Student: An exposed tryptophan sits among the strands of this site, on a lactococcin 972 family bacteriocin from Streptomyces. What suits such a surface?

The target is: MAKVAVTASVLLAGMAVATPAQAASGVTRGHIGCFNYSYGDGISTTTVYFHNICKHTATINIWWKDGRIDYMRAATVKANGKGHLKHTGSIKSIYG

The starting nanobody is: EVQLVESGGGLVQAGGSLRLSCVASGIIFSLNAMAWYRQPPGNERDWVATIFGDKTLYADSVKGRFTVSRDNAKNTLYLQMNSLEPEDTATYYCWDANNDIWGQGTLVTVSS

Predicted starting complex, target first:
Amino acid sequence: MAKVAVTASVLLAGMAVATPAQAASGVTRGHIGCFNYSYGDGISTTTVYFHNICKHTATINIWWKDGRIDYMRAATVKANGKGHLKHTGSIKSIYG
Amino acid sequence: EVQLVESGGGLVQAGGSLRLSCVASGIIFSLNAMAWYRQPPGNERDWVATIFGDKTLYADSVKGRFTVSRDNAKNTLYLQMNSLEPEDTATYYCWDANNDIWGQGTLVTVSS
């Protein structure tokens, strides 16, 4: 059974468990605020898919790390809406 | 079209305070993730602070000294800067993370 870490998922991809042997299960799933989200363990780019499970509009804020540079993007999502955001790098943090 | 215009920069002595403003024109930005970045002379832009919904995030270098806030009725983002240090000298930019739009910047110079 694959485990999905919510906020700690960024740590696992880059640290003790970030090995080629884990690429087969490489989807991180989590929940923050109004959002269920998922992303794969991308090397060059990472796409985060998200679903606003609340009955009101909410905003998800996503941070990528690509070398020493951090990137941030956000999306405002209607109730029950879905979306995705893609950027170079791996996921540093997600806020919702 | 959304446009962002910063103001409030200037020369201030170390230990002083300054409040920056960023006025958005166009669509109401009350739900957008808005941020402040700064670019010290000769360096890259560094993230300073982000506000979205009722949440705020700060770079470690400014925590406890800077406060980001907004007035949604005026479409204005604020950065209150206290206990300023010479290393806070930079051009400060506001940024709309939803639309990827930057303001023109406002210069803050902190003298020792």

Tutor: Every structure and outcome here comes from a prediction model, so real binding may differ. That tryptophan is the target's Trp63, against which the binder's Trp47 packs. Numbering is sequential along each chain, without an antibody scheme. Swaps are always in the binder, and the residues they touch are the target's.

Student: Take A33G with L57F. Ala33 in CDR1 grazes Asn61 and Ala74, and Leu57 in CDR2 rests on Tyr95.

Tutor: The pair is predicted to be deleterious. No reliable pose emerges; glycine may loosen CDR1, but neither swap can be singled out.

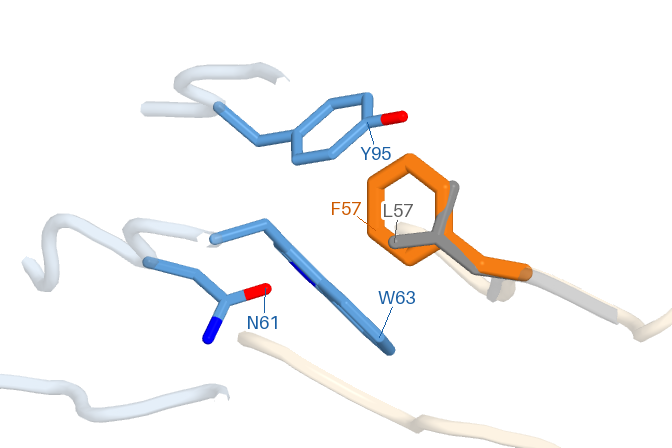
L57F near target Asn61, Trp63 and Tyr95, with the old side chain gray, the new one orange and the target's residues blue. In every panel, a dashed line is a polar contact in that particular model; the text goes by what most predictions agree on, which may be fewer bonds.

Student: What about L31K with A97M? Leu31 in CDR1 touches Thr57 and Thr76, and its backbone hydrogen-bonds to Thr59. Ala97 in CDR3 lies against Met72 and Arg73, pairing backbones with Ala74.

Tutor: This mutant is predicted to destabilize the complex. Its placement is uncertain, perhaps because methionine crowds the backbone pairing.

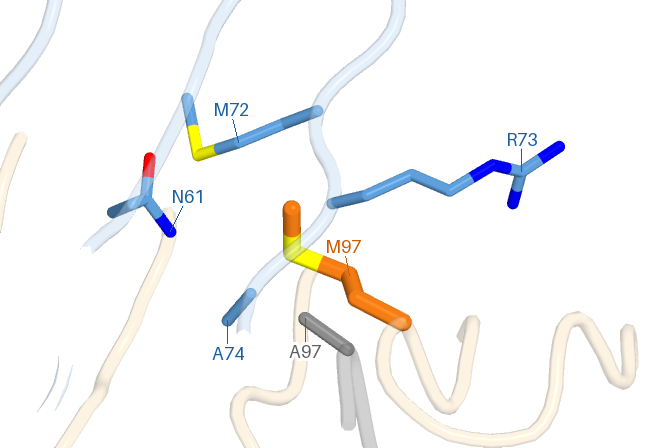
A97M beside target Met72, Arg73 and Ala74.

Student: And N32Y with N98T? Asn32 in CDR1 brushes Thr76, while Asn98 in CDR3 hydrogen-bonds to it and touches Ala74.

Tutor: These are predicted to be deleterious, with no dependable pose. Either tyrosine's bulk or threonine's shorter reach might disturb the contacts around Thr76.

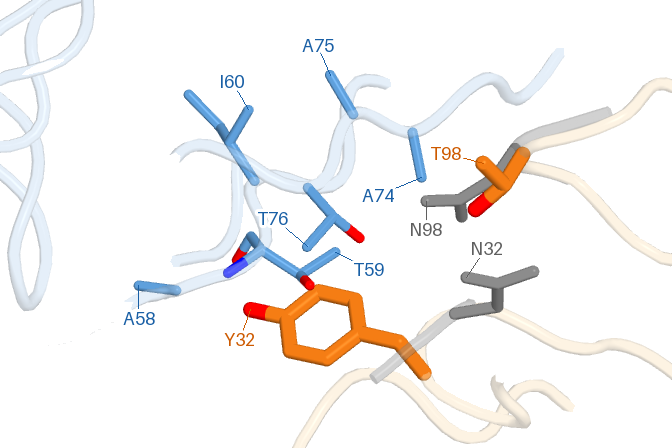
N32Y and N98T near target Thr59, Ala74 and Thr76.

Student: Suppose L31F and N98E replace those same leucine and asparagine neighbors of Thr76.

Tutor: The predicted effect is about neutral, so the starting design stays. The pose shifts, and Glu98 hydrogen-bonds to Thr76's side chain and backbone. Phe31 finds no steady partner and the binder's Asp100 loses its salt bridge to Arg73, so gains and losses may cancel.

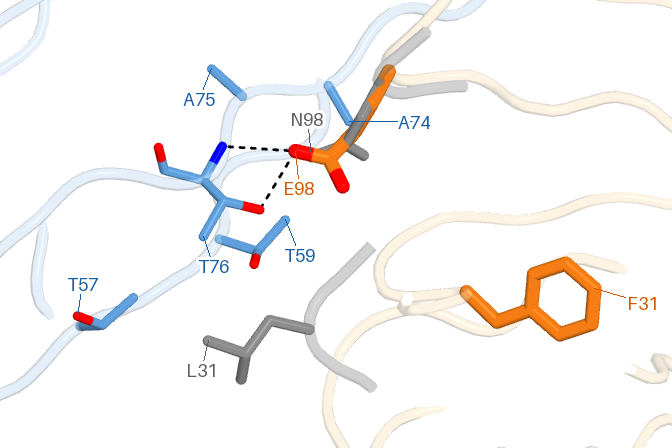
L31F and N98E near target Thr57, Thr59, Ala74 and Thr76.

Student: How about L31H with K55S? Leu31 lies on the threonines, and Lys55 in CDR2 just reaches Gly96.

Tutor: Destabilization is predicted. The model cannot settle on a pose, leaving the cause unclear.

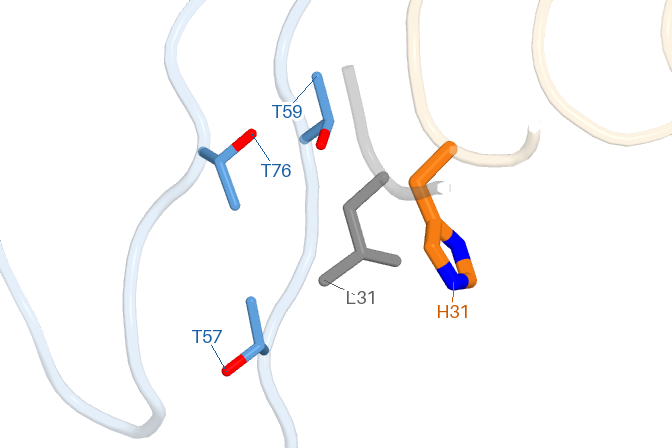
L31H beside target Thr57, Thr59 and Thr76.

Student: What does W95F do alone? Trp95 in CDR3 packs against Met72.

Tutor: It is predicted to stabilize the complex greatly, and this mutant becomes the current lead. Phe95 still meets Met72, so the contacts don't explain the gain. Possibly the smaller ring fits more comfortably.

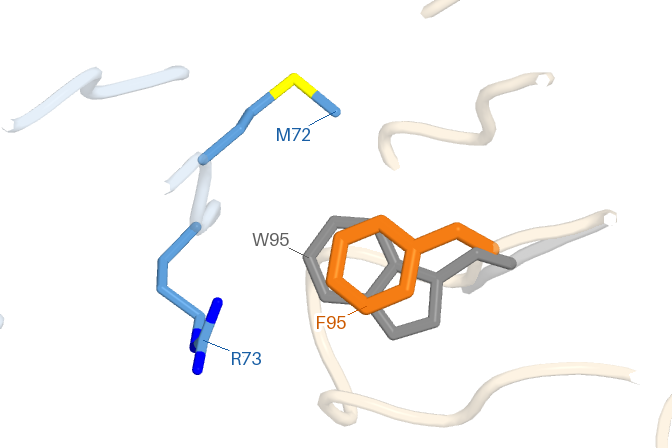
W95F beside target Met72 and Arg73.

Student: On that lead, consider N32A with L57F, where Asn32 grazes Thr76 and Leu57 touches Tyr95.

Tutor: The combination is predicted to be strongly deleterious. Phe57 keeps Tyr95, while Ala32 has no lasting contact. Asn32 might help shape its loop, though this pair cannot show that.

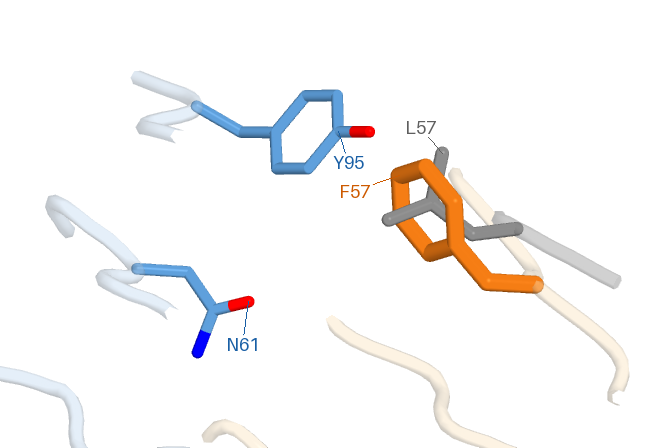
L57F near target Asn61 and Tyr95.

Student: And L57F with L31D? Leu57 sits on Tyr95; Leu31 touches Thr57 and Thr76, with backbone hydrogen bonds to Thr59 and Thr76.

Tutor: Together they are predicted to be beneficial, and both join the current lead. Asp31 only skims Thr76, but Phe57 spans Trp63 and Tyr95. The binder's framework gains contacts, Tyr37 with Tyr71 and Met72, and Asp46 with Ile69, while its Phe52 leaves Asn61 and Tyr95. Aromatic packing may help, but Phe57 also appears in both earlier setbacks involving this position, so its companion swap seems to matter.

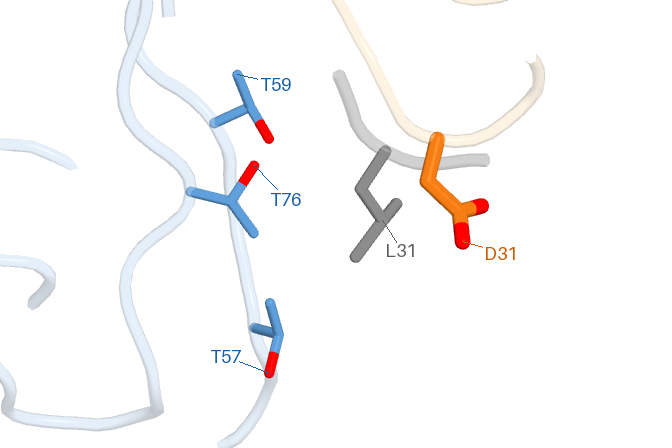
L31D near target Thr57, Thr59 and Thr76.

Student: What of M34L? Met34 in CDR1 has no steady contact with the target.

Tutor: A large destabilization is predicted. Leu34 makes no steady contact either, yet the binder's Asp46 and Trp47 lose their hydrogen bonds to Asp70's backbone. This position usually faces the nanobody's core, so a branched side chain may reshape the binding face from within.

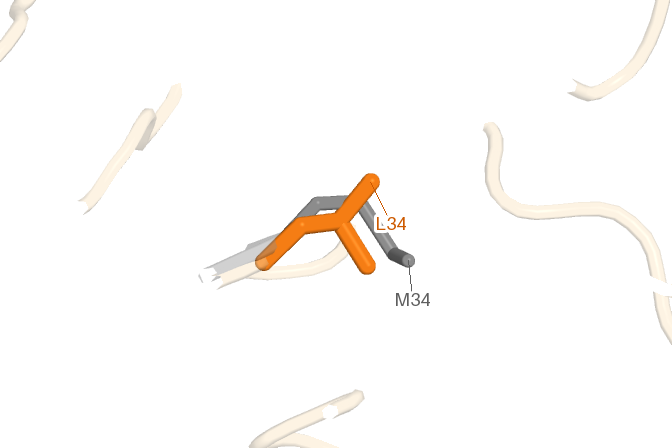
M34L, with no target residue close enough to be drawn.

Student: Then F52I, in CDR2, where Phe52 now rests on Thr59?

Tutor: That is predicted to be highly deleterious. Ile52 touches Asn61 and Tyr95 instead, and the binder's Asn98 slips off Ala74. A flat ring may seat the loop better than a branched chain.

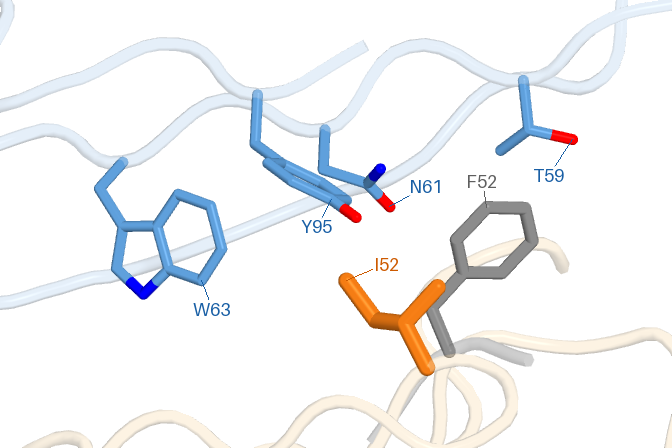
F52I among target Thr59, Asn61, Trp63 and Tyr95.

Student: Thr50 in CDR2 nestles against Trp63 and Met72. How does T50M fare?

Tutor: It is predicted to destabilize the complex severely. Met50 keeps both partners and adds Asn61, but the binder's Tyr37 loses Tyr71 and its hydrogen bond to Met72, and its Asp46 loses Ile69. The longer chain probably pushes the framework out of position.

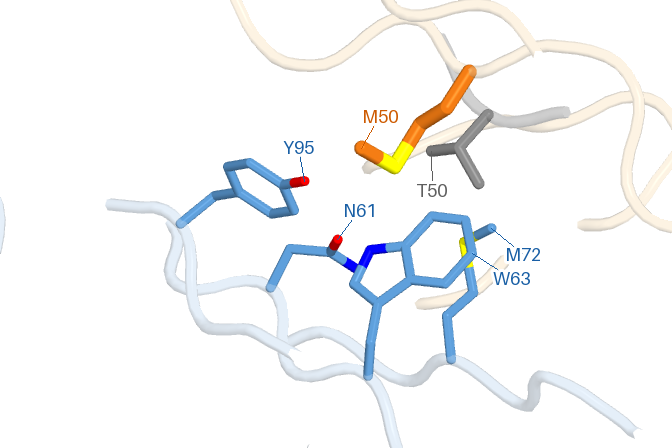
T50M among target Asn61, Trp63, Met72 and Tyr95.

Student: What about F52L with N98R? Phe52 touches Thr59, while Asn98 lies on Ala74 and hydrogen-bonds to Arg73 and Thr76.

Tutor: The prediction is strongly deleterious, with no trustworthy pose. Losing the ring could hurt, as could placing a positive charge near Arg73.

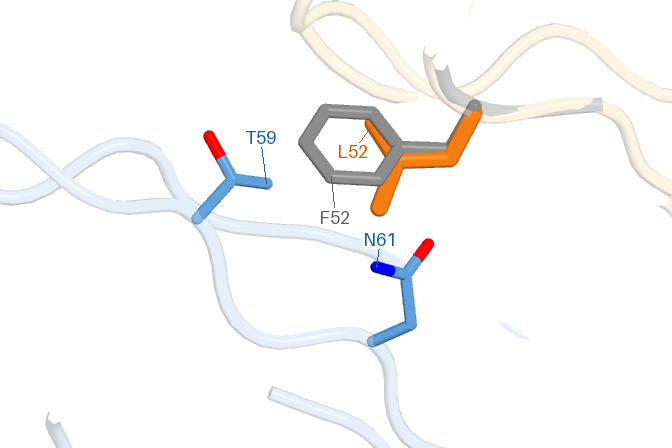
F52L near target Thr59 and Asn61.

Student: And F57W, given that Phe57 bridges Trp63 and Tyr95?

Tutor: It is predicted to destabilize the complex badly. No convincing placement emerges, suggesting that the double ring is too large there.

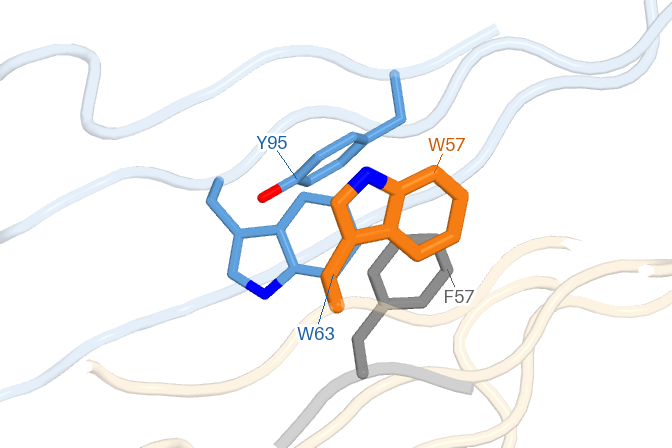
F57W beside target Trp63 and Tyr95.

Student: Consider N99Q with D100A in CDR3. Asn99 has no steady partner; Asp100 hydrogen-bonds to Tyr71 and forms a salt bridge with Arg73.

Tutor: This mutant is predicted to be beneficial and becomes the current lead. Gln99 stays free, Ala100 simply packs on Arg73, and the binder's Phe52 regains Tyr95. An exposed salt bridge may barely repay the cost of shedding water, though neither swap can take the credit alone.

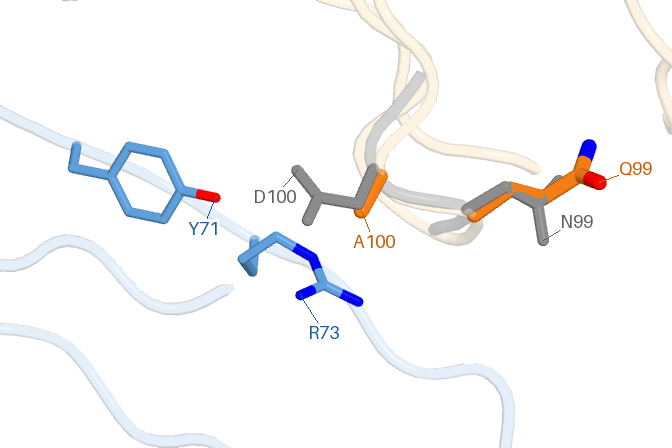
N99Q and D100A near target Tyr71 and Arg73.

Student: What does A97Y do? Ala97 lies on Met72 and Arg73, its backbone hydrogen-bonding to Arg73 and Ala74.

Tutor: A heavily deleterious effect is predicted, and the pose becomes unreliable. As with the methionine mutant, the likely reason is too little room where the backbones meet.

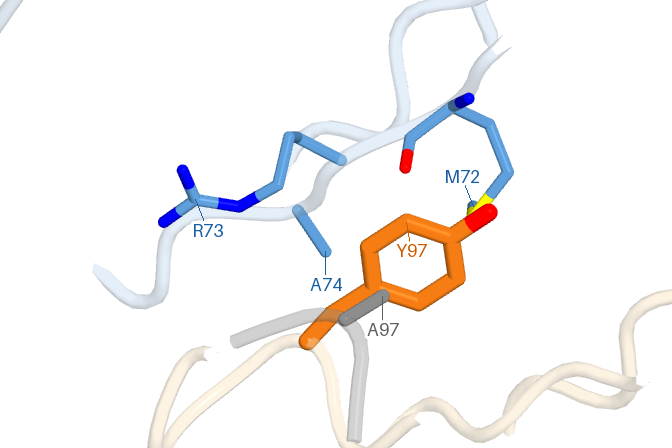
A97Y beside target Met72, Arg73 and Ala74.

Student: And T50W, replacing the threonine against Trp63 and Met72?

Tutor: It is predicted to destabilize the complex sharply. Trp50 reaches Asn61 and Tyr95 as well, but the binder's Tyr37 loses Tyr71, and its Asp46 loses Ile69 and Asp70. Like methionine, it seems to gain local contact at the framework's expense.

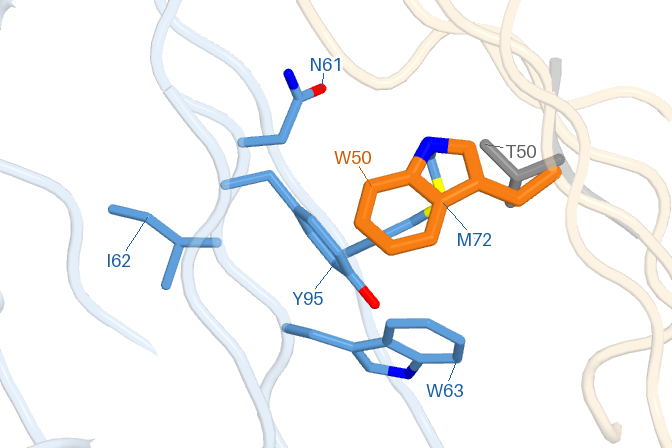
T50W among target Asn61, Trp63, Met72 and Tyr95.

Student: Which design comes out best?

Tutor: The one carrying L31D, L57F, W95F, N99Q and D100A. It is predicted to be far better than the start, with a confidently modelled interface.

Its sequence is: EVQLVESGGGLVQAGGSLRLSCVASGIIFSDNAMAWYRQPPGNERDWVATIFGDKTFYADSVKGRFTVSRDNAKNTLYLQMNSLEPEDTATYYCFDANQAIWGQGTLVTVSS

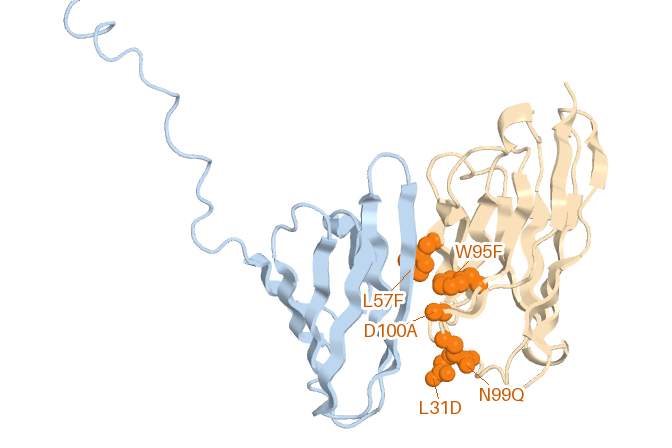
The final complex, with the target pale blue, the binder pale orange and the side chains that differ from the start as orange spheres.

Student: So what does this target want from a binder?

Tutor: The predictions favor close packing along its strands. In CDR2, they favor phenylalanine at 52 against the target's Thr59 and Tyr95, and at 57, alongside the binder's Asp31, against Trp63 and Tyr95. A small threonine suits position 50, facing the target's Trp63 and Met72.

In CDR3, they favor phenylalanine over tryptophan at 95, alanine at 97 for backbone pairing with the target's Ala74, and a polar group at 98 that reaches its Thr76. The salt bridge to the target's Arg73 appears dispensable.

The binder's framework residues Tyr37, Glu44, Asp46 and Trp47 hold the target's stretch from Ile69 to Met72, and Met34 seems to support them indirectly. The predictions argue against bulk at binder positions 50 and 97, tryptophan at 57, losing the ring at 52, and added contacts that pull the framework away.